A helical protein surface lined with leucines and isoleucines poses a problem of fit. A binder has to cover those greasy side chains while accommodating the arginines, tyrosines and acidic residues scattered among them. Here the surface belonged to a four helix bundle protein from an unclassified Microcoleus.

The target sequence: MSHREQYIWQRGIYLCQLCYELTKSFHPSELYGITSQIRCASVSIPANIAEGYGRVTRQEYIRYLRIALGSLRELDTHLVISEKVGFAAL

The starting design, an 83-residue minibinder: DDDEDDEEEEEEFRRALFKFLKIVVRRFSLFLKLLLIINSSDGDDDEEDLEESLEELEEEFEESLEEFMEEFMEANGEEEEEQ

Modelled complex:
């Protein structure tokens, strides 16, 4: 695992930690709603980065990076929705 | 009025965290897009420029994280003394 790949994995872990911290302030009624969606997407990012590191081919590595990128785009949408609806202020 | 100050501090933290998370997600997305391009390319000269861009993003990300953590610690420091 290259130095850069370790770096992005560690930052994915930090992103996940921040997402969990944010959603602690969300209303409990969202536990199985947007809170779960944000947390699931955030965990998927470092998990797929790590899965890509275990692969021997670039094509397999690219596949897992694309999955992680898809989770990032999903997470971005969840954050925008949460801000506009005000889930933290409920 | 003191109850309003406590609510404002929590709101400021949540706003700061939302703002920071949106920046992190965007920068992380750009980082992964650059990695995908590098790994999909045939190793032409543009790859060196993309590698330099990745290094710059790494530095900017670390600076942004440090700034956020300092702001977070500064806000919590006053709350800790009120015990």
């Amino acid at each position: 695992m290259s130095h850069r790949e370790q770096y992005i994995w560690q930052r994915g872990i930090y992103l996940c930690q921040l997402c969990y911290e944010l959603t602690k302030s969300f209303h409990p009624s969202e536990l199985y709603g947007i809170t779960s969606q944000i947390r699931c997407a955030s965990v998927s990012i470092p998990a797929n980065i790590a899965e890509g590191y275990g692969r021997v081919t670039r094509q397999e590595y690219i596949r897992y990076l694309r999955i992680a990128l898809g989770s990032l785009r999903e997470l971005d949408t969840h954050l925008v929705i949460s801000e506009k609806v005000g889930f933290a202020a409920l | 009025d003191d109850d309003e100050d406590d609510e404002e501090e929590e709101e400021e933290f949540r706003r700061a965290l939302f703002k920071f998370l949106k920046i992190v997600v965007r920068r992380f997305s750009l980082f992964l897009k650059l990695l995908l391009i590098i790994n999909s390319s045939d190793g032409d000269d543009d790859e060196e420029d993309l590698e330099e861009s990745l290094e710059e993003l790494e530095e900017e990300f670390e600076e942004s994280l440090e700034e956020f953590m300092e702001e977070f610690m500064e806000a919590n420091g006053e709350e800790e003394e009120e015990q």

None of these binders was made or tested, and all structures and binding effects are predictions. The starting design laid its first helix along the target, with its second helix adding contacts to one side. Every mutation was in the binder, and each mutant was compared with the reference, the best design up to that point.

## L36I

L36I changed a first-helix leucine that rested against the target's Ile62, Leu65 and Arg66. Predicted binding was enhanced, and this mutant became the reference. Isoleucine kept the contacts with Leu65 and Arg66 but let go of Ile62. Its different branching may have suited the patch, though the contacts alone do not explain the gain.

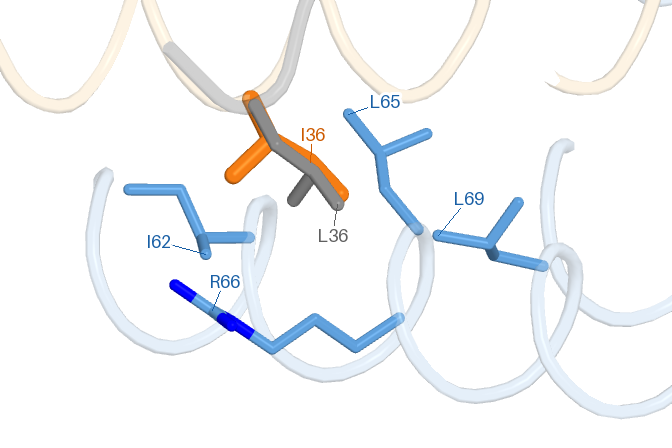
L36I beside target Ile62, Leu65, Arg66 and Leu69, with the old side chain gray, the new one orange and target residues blue. Each close-up shows one of several predicted models, with close polar atoms joined by dashes; the text follows the consensus of the predictions, so the two can differ.

## L32V+G43D+F68Y

Binder Leu32 touched the target's Ala68, Leu69 and Leu72, while Gly43 in the loop and Phe68 in the second helix had no lasting contact. This variant should bind about as well as the reference, which was kept. Valine settled against target Leu65 and Leu69, apparently a fair trade, and the other two positions stayed off the interface.

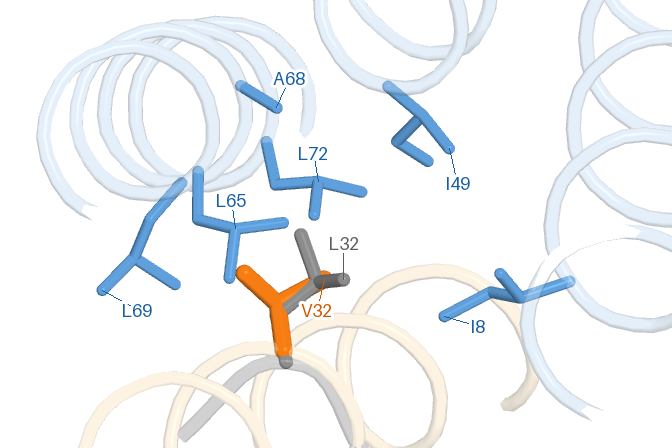
L32V with target Leu65, Ala68, Leu69 and Leu72.

## E58M

Glu58, in the binder's second helix, lay against target Tyr7. Following E58M, modelled binding was essentially unaltered. Methionine touched the same ring, suggesting that this contact did not need a charge.

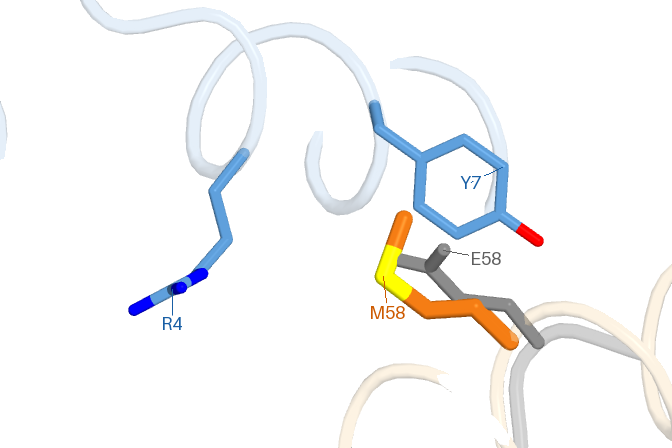
E58M with target Arg4 and Tyr7.

## V25A

V25A shortened a valine set among the target's Leu15, Leu72, Leu75 and Asp76. Computed binding was diminished. Alanine only grazed Leu72, probably leaving a gap in the middle of the interface.

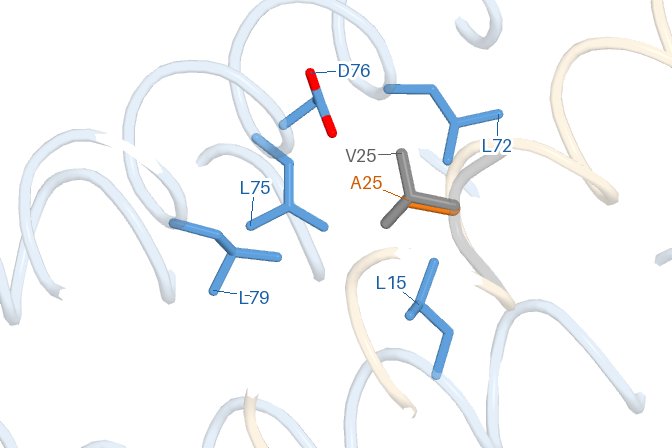
V25A with target Leu15, Leu72, Leu75 and Asp76.

## V25T

V25T gave the same valine, in the same leucine-rich pocket, a hydroxyl in place of one methyl. The variant should bind about as well as the reference. Threonine still reached target Leu72 and Asp76. Set beside alanine, this suggests that filling the space mattered more than being entirely nonpolar.

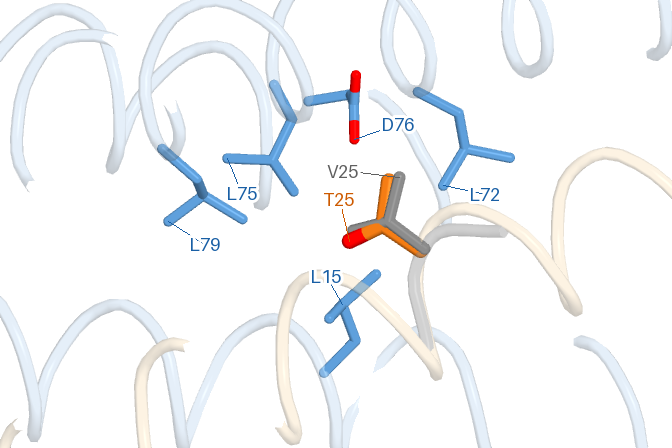
V25T with target Leu15, Leu72, Leu75 and Asp76.

## L21H+L54F

Binder Leu21 nestled among the target's Leu18, Cys19, Leu22 and Leu79, and Leu54 touched target Arg4. Following both mutations, predicted binding was reduced. Histidine left the pocket to hydrogen-bond with target Asp76 and touch Val80, while phenylalanine kept Arg4 and added Ile8. The vacated hydrophobic pocket is the likelier cost, although the mutations were not separated.

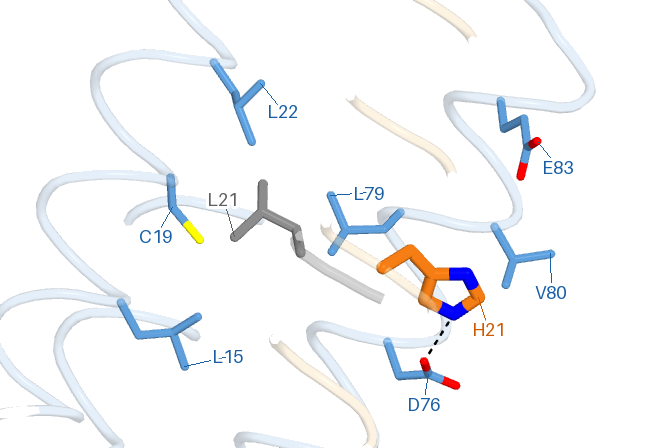
L21H with target Cys19, Leu22, Asp76, Leu79 and Val80.

## L32V

Here L32V was examined alone, replacing the leucine that touched target Ala68, Leu69 and Leu72. Modelled binding was largely unaffected, so the reference stood. Valine again met Leu65 and Leu69, a hydrophobic stretch that seemed broad enough for either side chain.

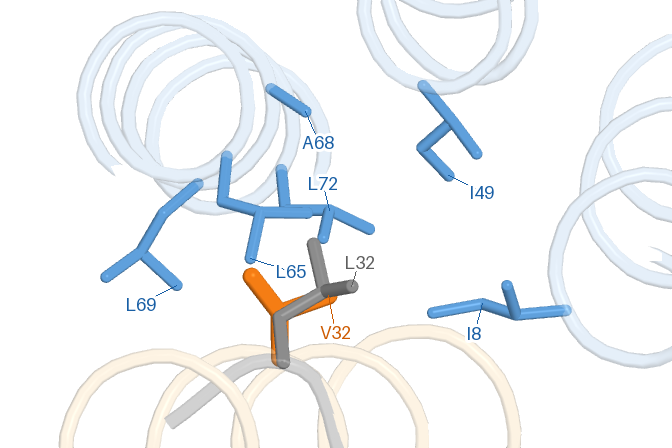
L32V with target Leu65, Ala68, Leu69 and Leu72.

## F28Q+L32V+I37A

Binder Phe28 was surrounded by the target's Ile8, Arg11, Gly12, Leu15, Ile45, Ile49 and Leu72. Leu32 touched target Ala68, Leu69 and Leu72, and Ile37 had no regular partner. This variant should bind far more tightly than the reference, and all three mutations were carried forward.

Glutamine gave up Ile45 and Ile49 but hydrogen-bonded to the backbone of Ile8 and Gly12, while still lying against Arg11, Leu15 and Leu72. Glycine has no side chain to shield its backbone, which may have given the amide access. Binder Val32 met target Leu65 and Leu72, Ala37 made no contact, and binder Arg27 gained a hydrogen bond to target Tyr7. The glutamine is the most plausible source of the gain, but it was not tested alone.

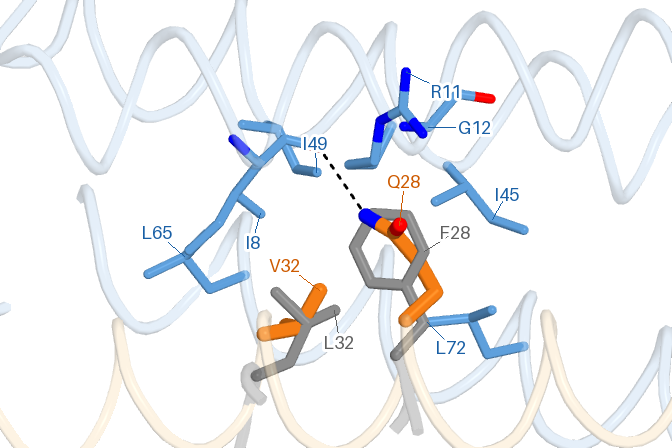
F28Q and L32V with target Ile8, Arg11, Gly12, Leu65 and Leu72.

## N39L

Asn39, near the end of the binder's first helix, touched target Tyr61 and Ile62. Following N39L, computed binding was reduced. Leucine kept both neighbors and added target Arg58, including a backbone hydrogen bond. Farther along, however, binder Gln28 lost its bond to target Gly12, so the local gain may have disturbed the helix's seating.

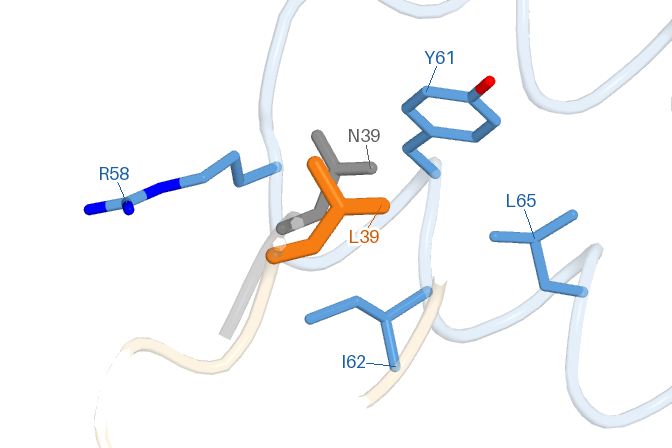
N39L with target Arg58, Tyr61 and Ile62.

## L17T+Q28L

Binder Leu17 touched target Glu21 and Leu22, and Gln28 was hydrogen-bonded to the backbone of target Ile8 and Gly12. Predicted binding was diminished by this pair. Threonine kept only Leu22. Leucine fitted against Ile8, Arg11, Leu15 and Leu72, but its side chain cannot form hydrogen bonds. That supports a role for the glutamine's amide, though L17T could share the blame.

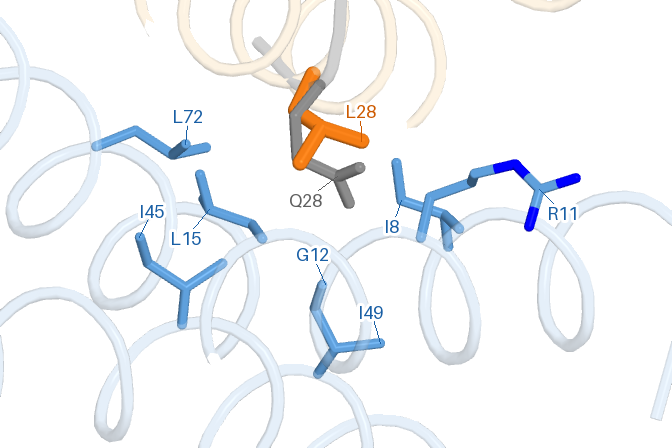
Q28L with target Ile8, Arg11, Gly12, Leu15 and Leu72.

## V32L

V32L restored the original leucine where valine had been touching target Leu65 and Leu72. The variant should bind about as well as the reference, so valine stayed. Leucine reached target Ile49, Ala68, Leu69 and Leu72 to no evident advantage, making it unlikely that L32V drove the triple mutant's large gain.

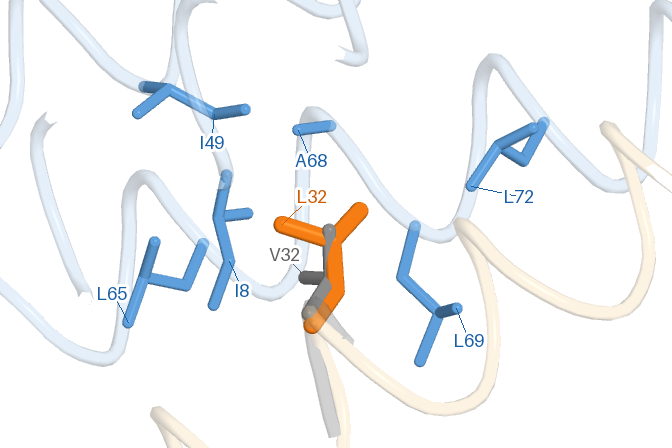
V32L with target Ile49, Leu65, Ala68, Leu69 and Leu72.

## F20R+F31L+F72L

Binder Phe20 covered target Leu18, Phe31 lay against target Tyr7, Ile8 and Arg11, and Phe72 had no consistent contact. Following these mutations, modelled binding was sharply reduced. Arginine merely brushed target Tyr14 and Leu18, Leu31 kept only Ile8, and the binder's Leu72 stayed away from the target. The hydrogen bonds from binder Arg27 to Tyr7 and from Gln28 to Gly12 also vanished. Removing two broad rings from the interface probably loosened it, though no single mutation can be blamed.

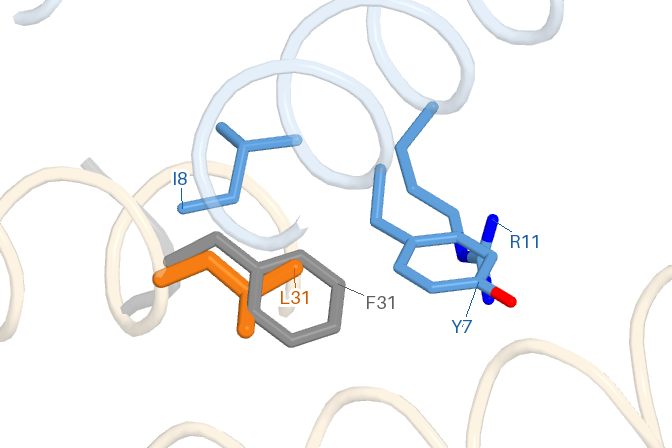
F31L with target Tyr7, Ile8 and Arg11.

## L17A+L35F

Binder Leu17 lay against target Glu21 and Leu22, and Leu35 bridged target Ile8 and Leu65. Computed binding was diminished by the two changes. Alanine scarcely reached Leu22, while phenylalanine left Leu65 to lie against target Arg4, Glu5 and Ile8, and binder Gln28 lost its bond to Gly12. Either too little bulk at 17 or too much at 35 could account for the drop.

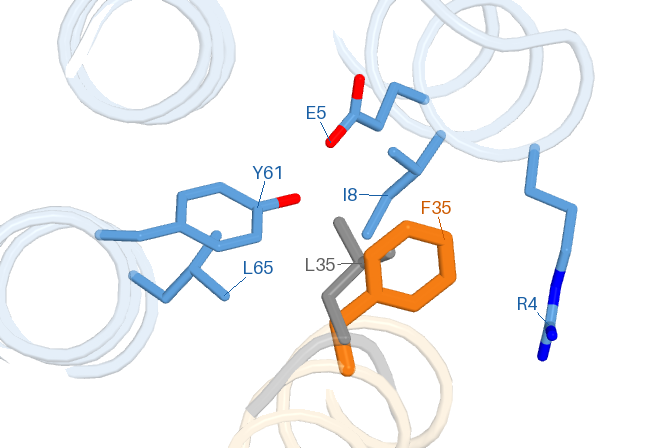
L35F with target Arg4, Glu5, Ile8 and Leu65.

## F13L+F68Y

Binder Phe13 only skimmed target Glu21, and Phe68 by now touched target Leu18. This variant should bind more tightly than the reference, and it took over that role. Leu13 had no lasting contact, and tyrosine stayed on Leu18. Binder Val32 and Ile36 both picked up target Leu69, but other contacts were lost, and the cause of the gain is unclear.

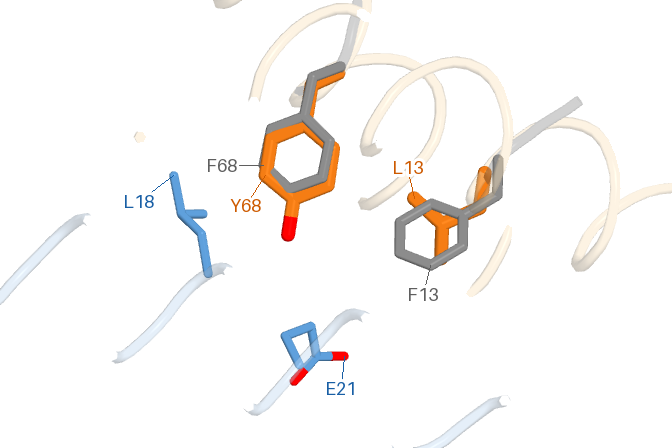
F68Y and F13L with target Leu18 and Glu21.

## K33E

Lys33, in the binder's first helix, leaned on target Leu69. Following K33E, predicted binding was essentially unaltered. Glutamate made the same contact, which presumably relied on the side chain's carbon stem more than its charge.

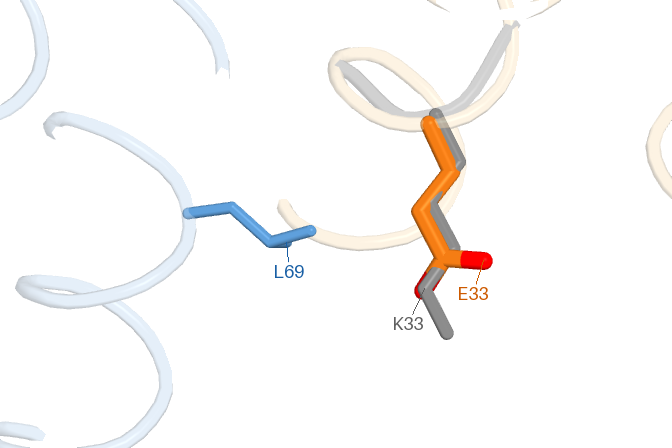
K33E with target Leu69.

## S40Q+E58M

Ser40, in the binder's loop, grazed target Ile62, and Glu58 no longer had a regular partner. Modelled binding was diminished by this pair. Glutamine rested on Ile62 and methionine on target Arg4 and Tyr7, but the bonds from binder Arg27 to Tyr7 and from Gln28 to Gly12 were lost. The added peripheral contacts may have come at the expense of central ones.

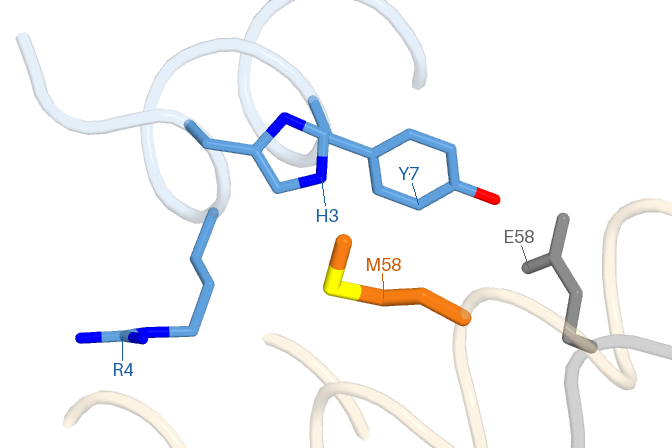
E58M with target His3, Arg4 and Tyr7, the old binder laid onto the new pose.

## F18L+K33E

Binder Phe18 spanned the target's Leu22, Phe26, Leu79, Ser82 and Glu83, while Lys33 touched target Leu69. The variant should bind about as well as the reference. Leucine retained Leu22, Leu79 and Glu83, and glutamate retained Leu69, so the ring's extra reach appeared dispensable.

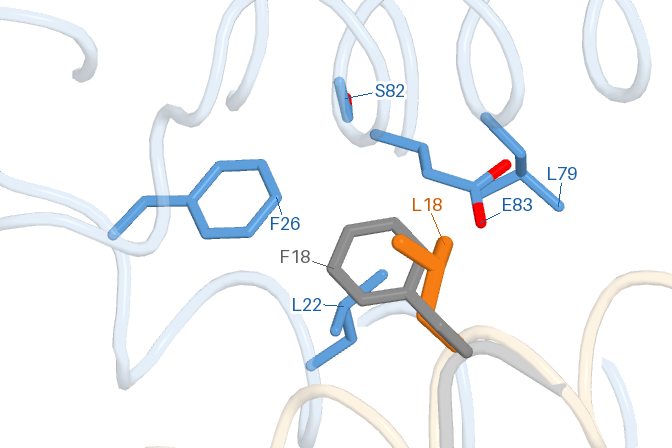
F18L with target Leu22, Phe26, Leu79, Ser82 and Glu83.

## K22R+N39L+E58M

Binder Lys22 formed a salt bridge with target Glu83, Asn39 touched target Tyr61 and Ile62, and Glu58 had no stable contact. Following the three mutations, computed binding was reduced. Arginine switched its salt bridge to target Asp76, leucine again made a backbone hydrogen bond to target Arg58, and methionine met target His3, Arg4 and Tyr7. Binder Arg27 lost its bond to Tyr7. N39L had been unfavorable alone and may have contributed here.

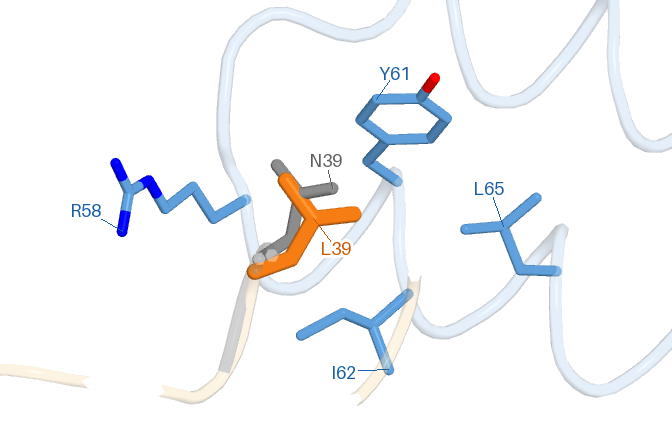
N39L with target Arg58, Tyr61 and Ile62.

## What the target wants

The best design carried F13L+F28Q+L32V+L36I+I37A+F68Y. It was predicted to bind far better than the starting design, with a confidently modelled interface.

Its sequence: DDDEDDEEEEEELRRALFKFLKIVVRRQSLFVKLLIAINSSDGDDDEEDLEESLEELEEEFEESLEEYMEEFMEANGEEEEEQ

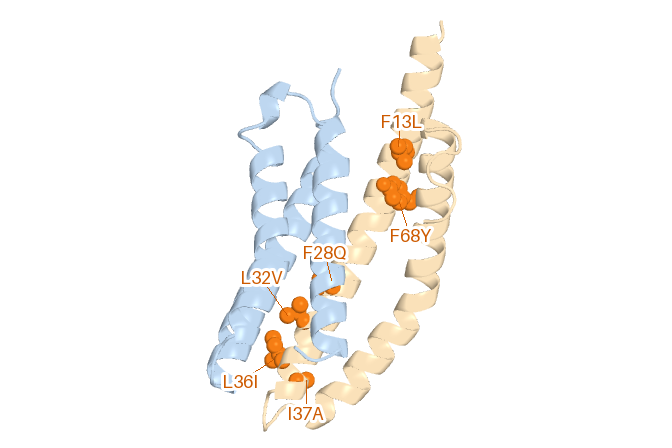
The final complex, with the target pale blue, the binder pale orange and side chains that differ from the start as orange spheres.

The predictions favor a mostly hydrophobic first helix with a polar anchor: glutamine at binder position 28, bonded to the backbone of target Ile8 and Gly12. Position 25 needs more than alanine, with valine or threonine sufficient, and isoleucine is preferred to leucine at 36. Evidence from combined mutations also favors leucine at 17, 21 and 35 and phenylalanine at 20 and 31, covering the target's leucines and its Tyr7 and Ile8 patch. There is latitude at binder position 18 for phenylalanine or leucine, at 32 for valine or leucine, and at 33 for either charge.

The models argue against emptying the hydrophobic pockets, putting leucine at 39, or adding bulk at the edges when it costs the hydrogen bonds made by binder Gln28 and Arg27.